Researcher: How does a binder cover a patch of greasy methionines while satisfying the polar groups around it? Our target is PTS sugar transporter subunit IIB from Photobacterium.

Target sequence: MKKILLCCSAGMSTSMLVKKMQQTAERQGITCLIEAHAVTNFNELIQEFDVCLLGPQVRFQQEELQKIADSYNKTVAPIPPQMYGMMKGDETLALALSLLPATA

Starting minibinder, 83 residues: SAARAVRRLERKNKEFLDAQDAFDADPSDARLQRLIDIHREYKALLDRVLARGEGTDEQRVELIFAGLLHARLVKDAIAFIRQ

Predicted complex (target, then binder):
């Protein structure tokens, strides 16, 4: 099962984007777990998730968080502001799936 | 009408996000000023929509959060230019 983490500084806008992503996954028959969490929880959560997307509010932390995620062979990527600000659930889900580690 | 007012805000949101993309590609004082101007215009329109009770509860929440995102991105853009 694919597990997608979205990190932000405040959860309400990101939770709305997560709901739109979940709706897309249901329509496309994709089995995945999608959760929004505060960036302060990143170190524990990245161990449980397969990929992390960053809300624009914390995008400047991307490099630091990627260094941590490298220990687990996982990607941390910023969500483009237009994608986040327009609540583009389809595109955000596609971005997350494109960044998953290769499977054997 | 109420639907037109919400659509104007949605178009202004896209205008801001397009201007943000342009700023990110090539930061400049002119592109920063463009962000500030659009943010001010969005806020004025939003204040009127909220005062008139236009849109659904969900639409108003989404429009408010878009404005908060704009404000944060303007603050970040100002900090970037002044470094």
């Amino acid at each position: 099962m694919k597990k997608i983490l979205l990190c932000c500084s405040a959860g309400m806008s990101t939770s709305m984007l997560v709901k739109k992503m979940q709706q897309t996954a249901e329509r496309q028959g994709i089995t995945c777990l999608i959760e929004a969490h505060a960036v302060t929880n990143f170190n524990e959560l990245i161990q449980e998730f397969d990929v992390c997307l960053l809300g624009p509010q914390v995008r400047f932390q991307q490099e630091e968080l990627q260094k941590i995620a490298d220990s687990y062979n996982k990607t941390v990527a910023p969500i483009p502001p237009q994608m986040y600000g327009m609540m583009k659930g389809d595109e955000t889900l596609a971005l997350a799936l494109s960044l998953l580690p290769a499977t054997a | 009408s109420a639907a037109r007012a919400v659509r104007r805000l949605e178009r202004k949101n896209k205008e801001f996000l397009d201007a943000q993309d342009a700023f990110d590609a090539d930061p400049s004082d002119a592109r920063l000023q463009r962000l500030i101007d659009i943010h001010r215009e969005y806020k004025a329109l939003l204040d009127r929509v909220l005062a008139r009770g236009e849109g659904t509860d969900e639409q108003r929440v989404e429009l408010i959060f878009a404005g908060l995102l704009h404000a944060r991105l303007v603050k970040d853009a100002i900090a970037f230019i002044r470094q």

Modeller: It must match both shape and chemistry. All structures and binding effects here are computed, with no experimental test. I label target residues as such; the rest are the binder's.

Researcher: Is V61E, on helix 3, favourable or unfavourable?

Modeller: The start has no reliable binding pose, so Val61's contacts are unknown. The prediction is favourable, making this the working design. Glu61 rests against target Met16, perhaps helped by its longer reach.

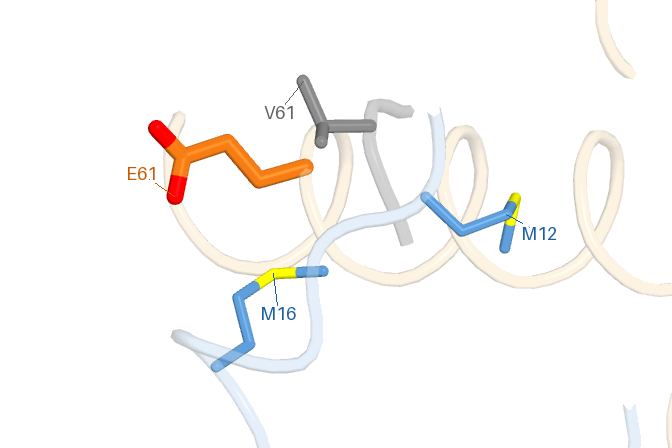
V61E near target Met12 and Met16, with the old side chain gray, the new orange and target residues blue. Throughout, dashed lines are the polar contacts of just the one model drawn; the text goes by what most predictions agree on, which may be fewer bonds.

Researcher: What do L68D and D76Q, also on helix 3, do to affinity?

Modeller: Leu68 contacts target Met12, while Asp76 grazes target Gln57 and Arg59. Predicted affinity rises sharply, and both mutations carry forward. Asp68 keeps its predecessor's contact. On the target, Gln76 hydrogen-bonds to Arg59 and the backbone of Pro56 and Gln57, and lies against Phe60. Its amide can donate hydrogen bonds that aspartate cannot, a plausible explanation, though neither mutation is isolated.

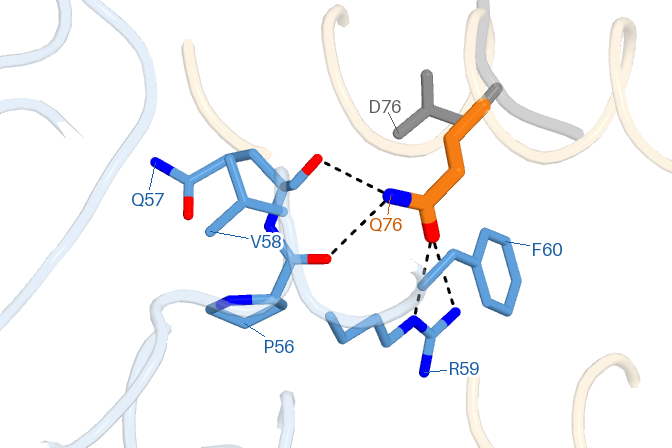
D76Q with target Pro56, Gln57, Arg59 and Phe60.

Researcher: How is binding affected by E62L with F80E?

Modeller: On helix 3, Glu62 touches target Met16 and Met87 and salt-bridges target Lys20; Phe80 meets target Phe60. Very negatively, the prediction says. Leu62 retains only target Met16, Glu80 has no stable partner, and Phe65 and Asp68 leave target Met12. Losing both charge pairing and packing probably hurts.

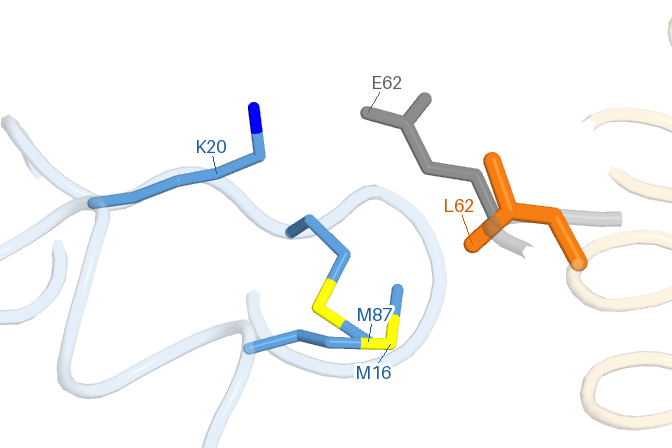
E62L with target Met16, Lys20 and Met87.

Researcher: True or false: R72Y with Q76L strengthens binding.

Modeller: Arg72, on helix 3, contacts target Met12 and Gln57, beside Gln76's hydrogen bonds. False; predicted binding weakens. Tyr72 keeps both contacts, but Leu76 merely leans on target Gln57. Its side chain cannot hydrogen-bond, which is the likely cost.

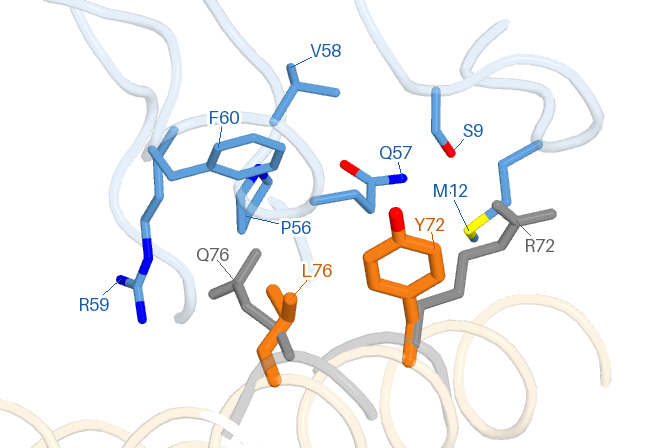
R72Y and Q76L with target Met12, Pro56, Gln57, Arg59 and Phe60.

Researcher: Should we expect improvement from D21Y with E61L?

Modeller: Asp21, on helix 1, hydrogen-bonds to target Gln82, and Glu61 touches target Met16. No, expect a steep decline. Tyr21 contacts target Pro81 and Gln82 without that bond, Leu61 disengages, and Asn13 loses its bond to target Gly85's backbone. Either mutation could be responsible.

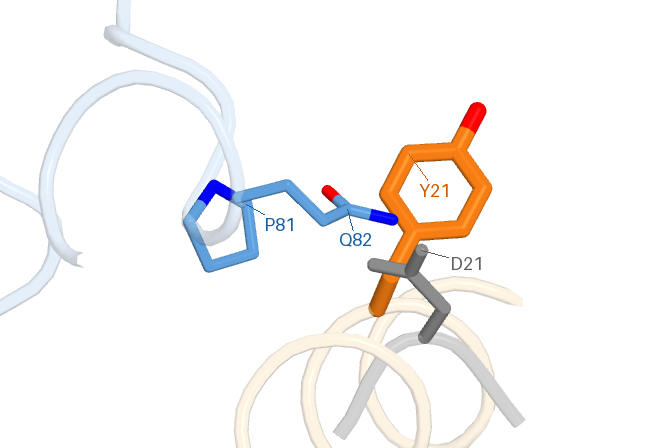
D21Y with target Pro81 and Gln82.

Researcher: Would you keep K14I or drop it?

Modeller: Lys14, on helix 1, just brushes target Gln82. Drop it; predicted binding suffers badly. Ile14 reaches target Met86, while Asp21 loses packing against target Gln82. These small shifts don't explain so large a decline.

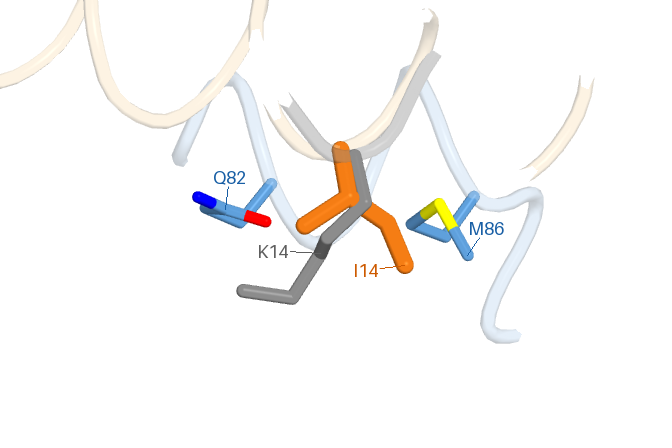
K14I with target Gln82 and Met86.

Researcher: Is R72H with Q76H favourable or unfavourable?

Modeller: Arg72 meets target Met12 and Gln57; Gln76 bonds to target Pro56, Gln57 and Arg59. Strongly unfavourable, as modelled. His72 preserves its position's packing, but His76 keeps only target Phe60, which Phe80 loses. The ring probably cannot reproduce glutamine's hydrogen-bond geometry.

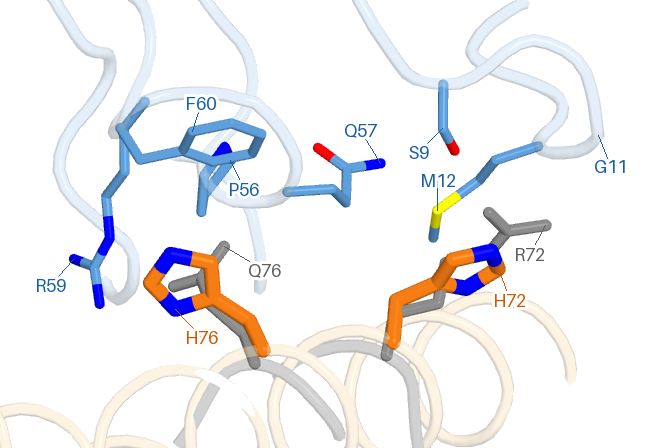
R72H and Q76H with target Met12, Pro56, Gln57, Arg59 and Phe60.

Researcher: Tell me what K14R with E61K does to affinity.

Modeller: Lys14 skims target Gln82, and Glu61 contacts target Met16. The pair lowers predicted affinity. Arg14 reaches target Met86 and Lys61 still meets target Met16, but Phe65 and Asp68 lose target Met12. The charge reversal may shift helix 3, though its effect isn't isolated.

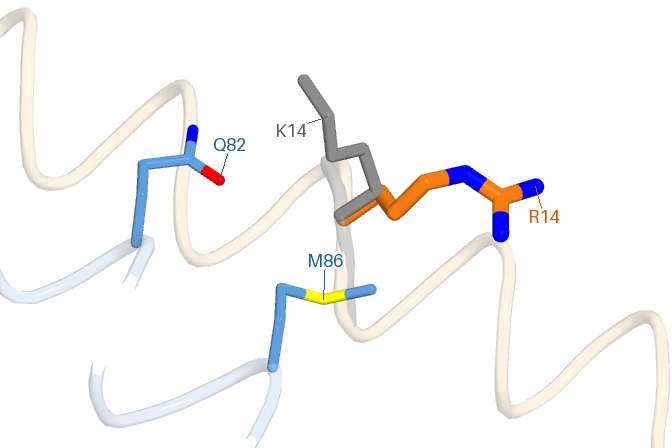
K14R with target Gln82 and Met86.

Researcher: How is binding affected by E58D with R72E?

Modeller: Glu58, on helix 3, hardly reaches target Met16 and Lys20; Arg72 contacts target Met12 and Gln57. Predicted binding hardly moves, and the working design stays. Asp58 has no lasting contact, and Glu72 keeps only target Gln57. Phe80 leaves target Phe60, while Lys14 gains target Met86. Arg72's positive charge seems dispensable.

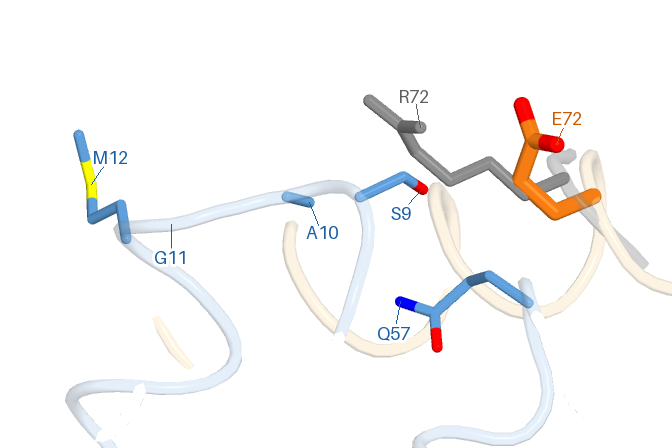
R72E with target Ser9, Met12 and Gln57.

Researcher: True or false: R72Q alone strengthens binding.

Modeller: Arg72 again starts against target Met12 and Gln57. False; predicted binding is essentially unchanged, so arginine stays. Gln72 makes both contacts, suggesting it can supply similar packing. Phe80 loses target Phe60 without evident cost.

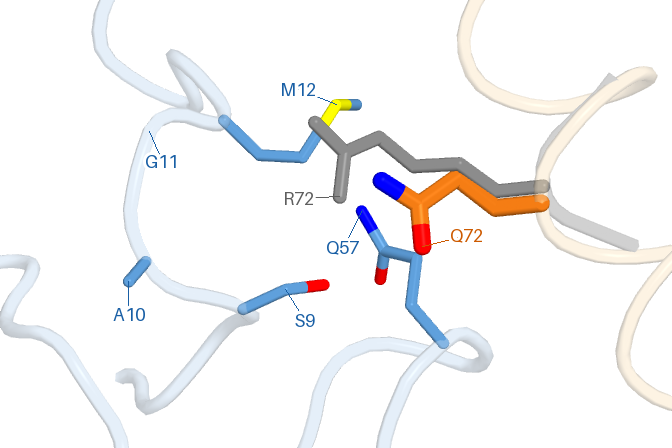
R72Q with target Ser9, Met12 and Gln57.

Researcher: If we introduce L69Y, should the binder improve?

Modeller: Leu69, on helix 3, sits against target Gln57 and Tyr84. No, expect a large decline. No dependable pose remains, so I can only infer that tyrosine is too bulky or polar here.

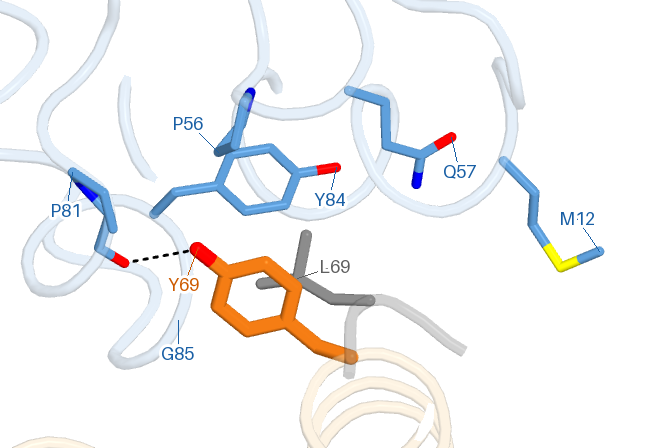
L69Y with target Met12, Pro56, Gln57 and Tyr84.

Researcher: Keep or drop E58M with E61A?

Modeller: Glu58 grazes target Met16 and Lys20, while Glu61 rests on that methionine. Drop it; modelled binding suffers. Met58 only brushes target Lys19, Ala61 scarcely reaches target Met16, and Phe65 and Asp68 lose target Met12. Alanine may be too short, though either mutation could contribute.

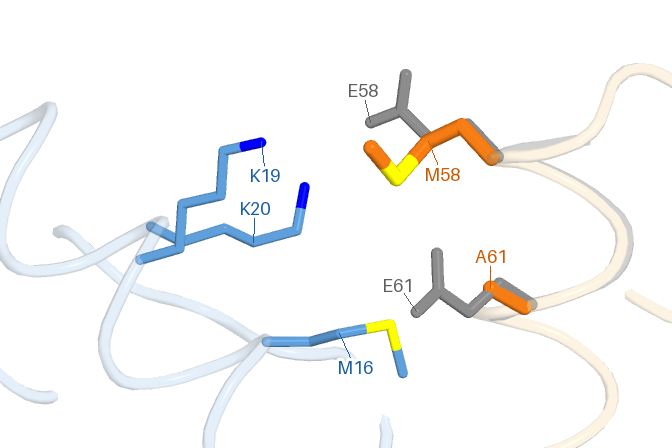
E58M and E61A with target Met16, Lys19 and Lys20.

Researcher: Is Q20F with E61W favourable or unfavourable?

Modeller: Gln20, on helix 1, touches target Pro81, and Glu61 touches target Met16. The prediction is strongly unfavourable. Phe20 adds target Arg59, but Trp61 finds no stable contact and Gln76 loses its bond to target Pro56. The larger side chains may disturb how the binder sits.

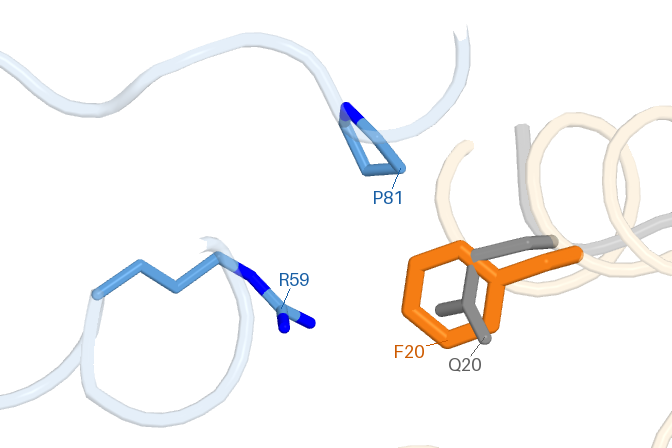
Q20F with target Arg59 and Pro81.

Researcher: What do E10N and E62Y do to affinity?

Modeller: Glu10, on helix 1, has no regular target partner; Glu62 contacts target Met16, Met87 and Lys20. They raise predicted affinity, and both join the working design. Asn10 stays unengaged. Tyr62 keeps both methionines and trades the salt bridge for a hydrogen bond to target Gly85's backbone, which Asn13 loses. A ring tipped with a hydroxyl plausibly suits this spot, though Asn10 may contribute.

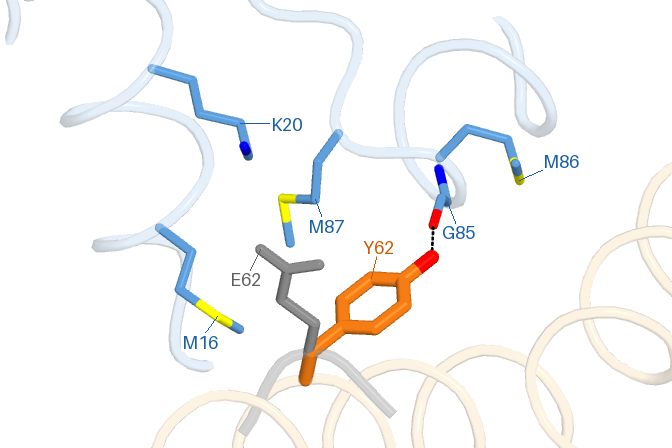
E62Y with target Met16, Lys20, Gly85 and Met87.

Researcher: How is binding affected by F65L?

Modeller: Phe65, on helix 3, nestles among target Met12, Met16, Tyr84 and Met87. Predicted binding falls sharply, leaving no trustworthy pose. Leucine is hydrophobic too, but probably lacks the ring's breadth to span these residues.

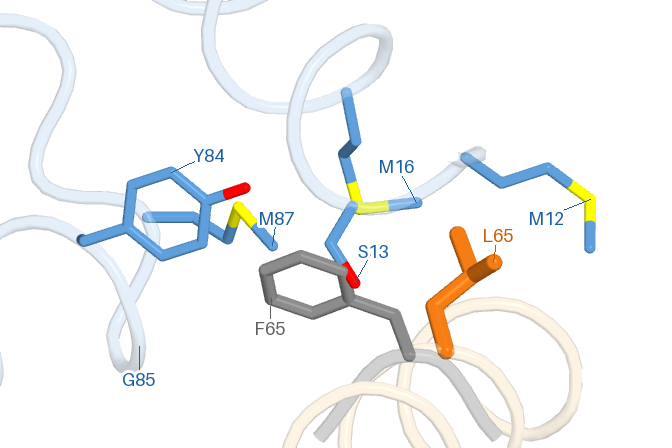
F65L with target Met12, Met16, Tyr84 and Met87.

Researcher: True or false: L17Q with Y62S strengthens binding.

Modeller: Leu17, on helix 1, covers target Gln82, Gly85 and Met86; Tyr62 engages target Met16, Gly85 and Met87. False; predicted binding gets much weaker, and the pose becomes uncertain. Both mutations remove nonpolar surface, a likely cause, but their shares cannot be separated.

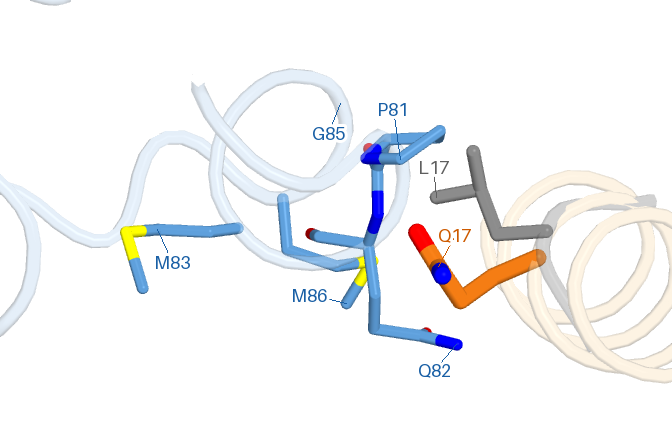
L17Q, laid onto the earlier design's pose, with target Gln82, Gly85 and Met86.

Researcher: Should we expect improvement from F65Q?

Modeller: Phe65 again starts among target Met12, Met16, Tyr84 and Met87. No, expect a severe decline, with no reliable placement of the binder. Together with leucine's result, this suggests the hollow needs a large aromatic side chain.

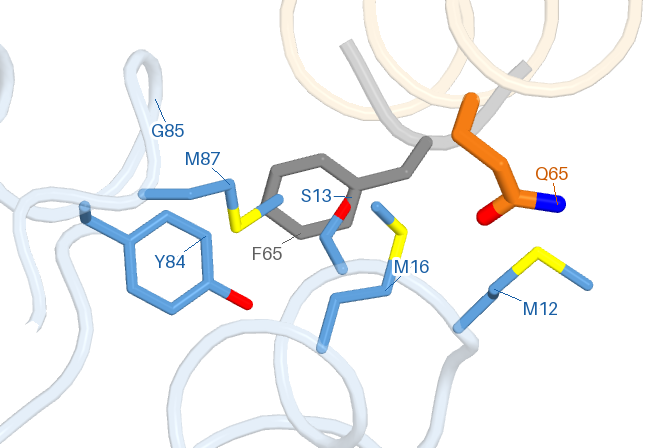
F65Q with target Met12, Met16, Tyr84 and Met87.

Researcher: Which design comes out best overall?

Modeller: The one carrying E10N, V61E, E62Y, L68D and D76Q. It is predicted to bind far better than the start, with a confidently modelled interface.

Its sequence: SAARAVRRLNRKNKEFLDAQDAFDADPSDARLQRLIDIHREYKALLDRVLARGEGTDEQREYLIFAGDLHARLVKQAIAFIRQ

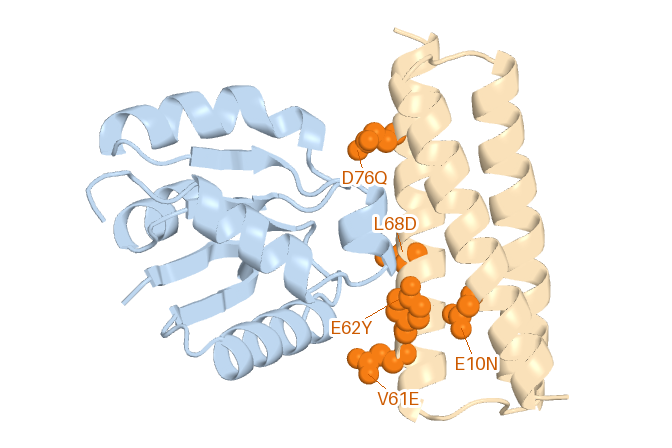
The final complex, with the target pale blue, the binder pale orange and side chains differing from the start as orange spheres.

Researcher: What does this target want from a binder?

Modeller: The predictions favour a nonpolar centre: Phe65 among the target's methionines, Leu69 against target Tyr84, and Leu17 over target Gly85 and Met86. Around it, they favour side chains that hydrogen-bond to the target's backbone, Gln76 and Tyr62, with Glu61 alongside target Met16. In the final model, Asp18 and Asp21 also bond to target Gln82, and Asp24 pairs with target Arg59. Position 72 appears tolerant of different charges.

They disfavour leucine or glutamine at 65, tyrosine at 69 and isoleucine at 14. Paired mutations argue, less directly, against replacing Leu17, Glu61 or Gln76. Extra hydrophobic surface alone is no dependable route to better predicted binding; it seems to need both a close fit and intact hydrogen bonds nearby.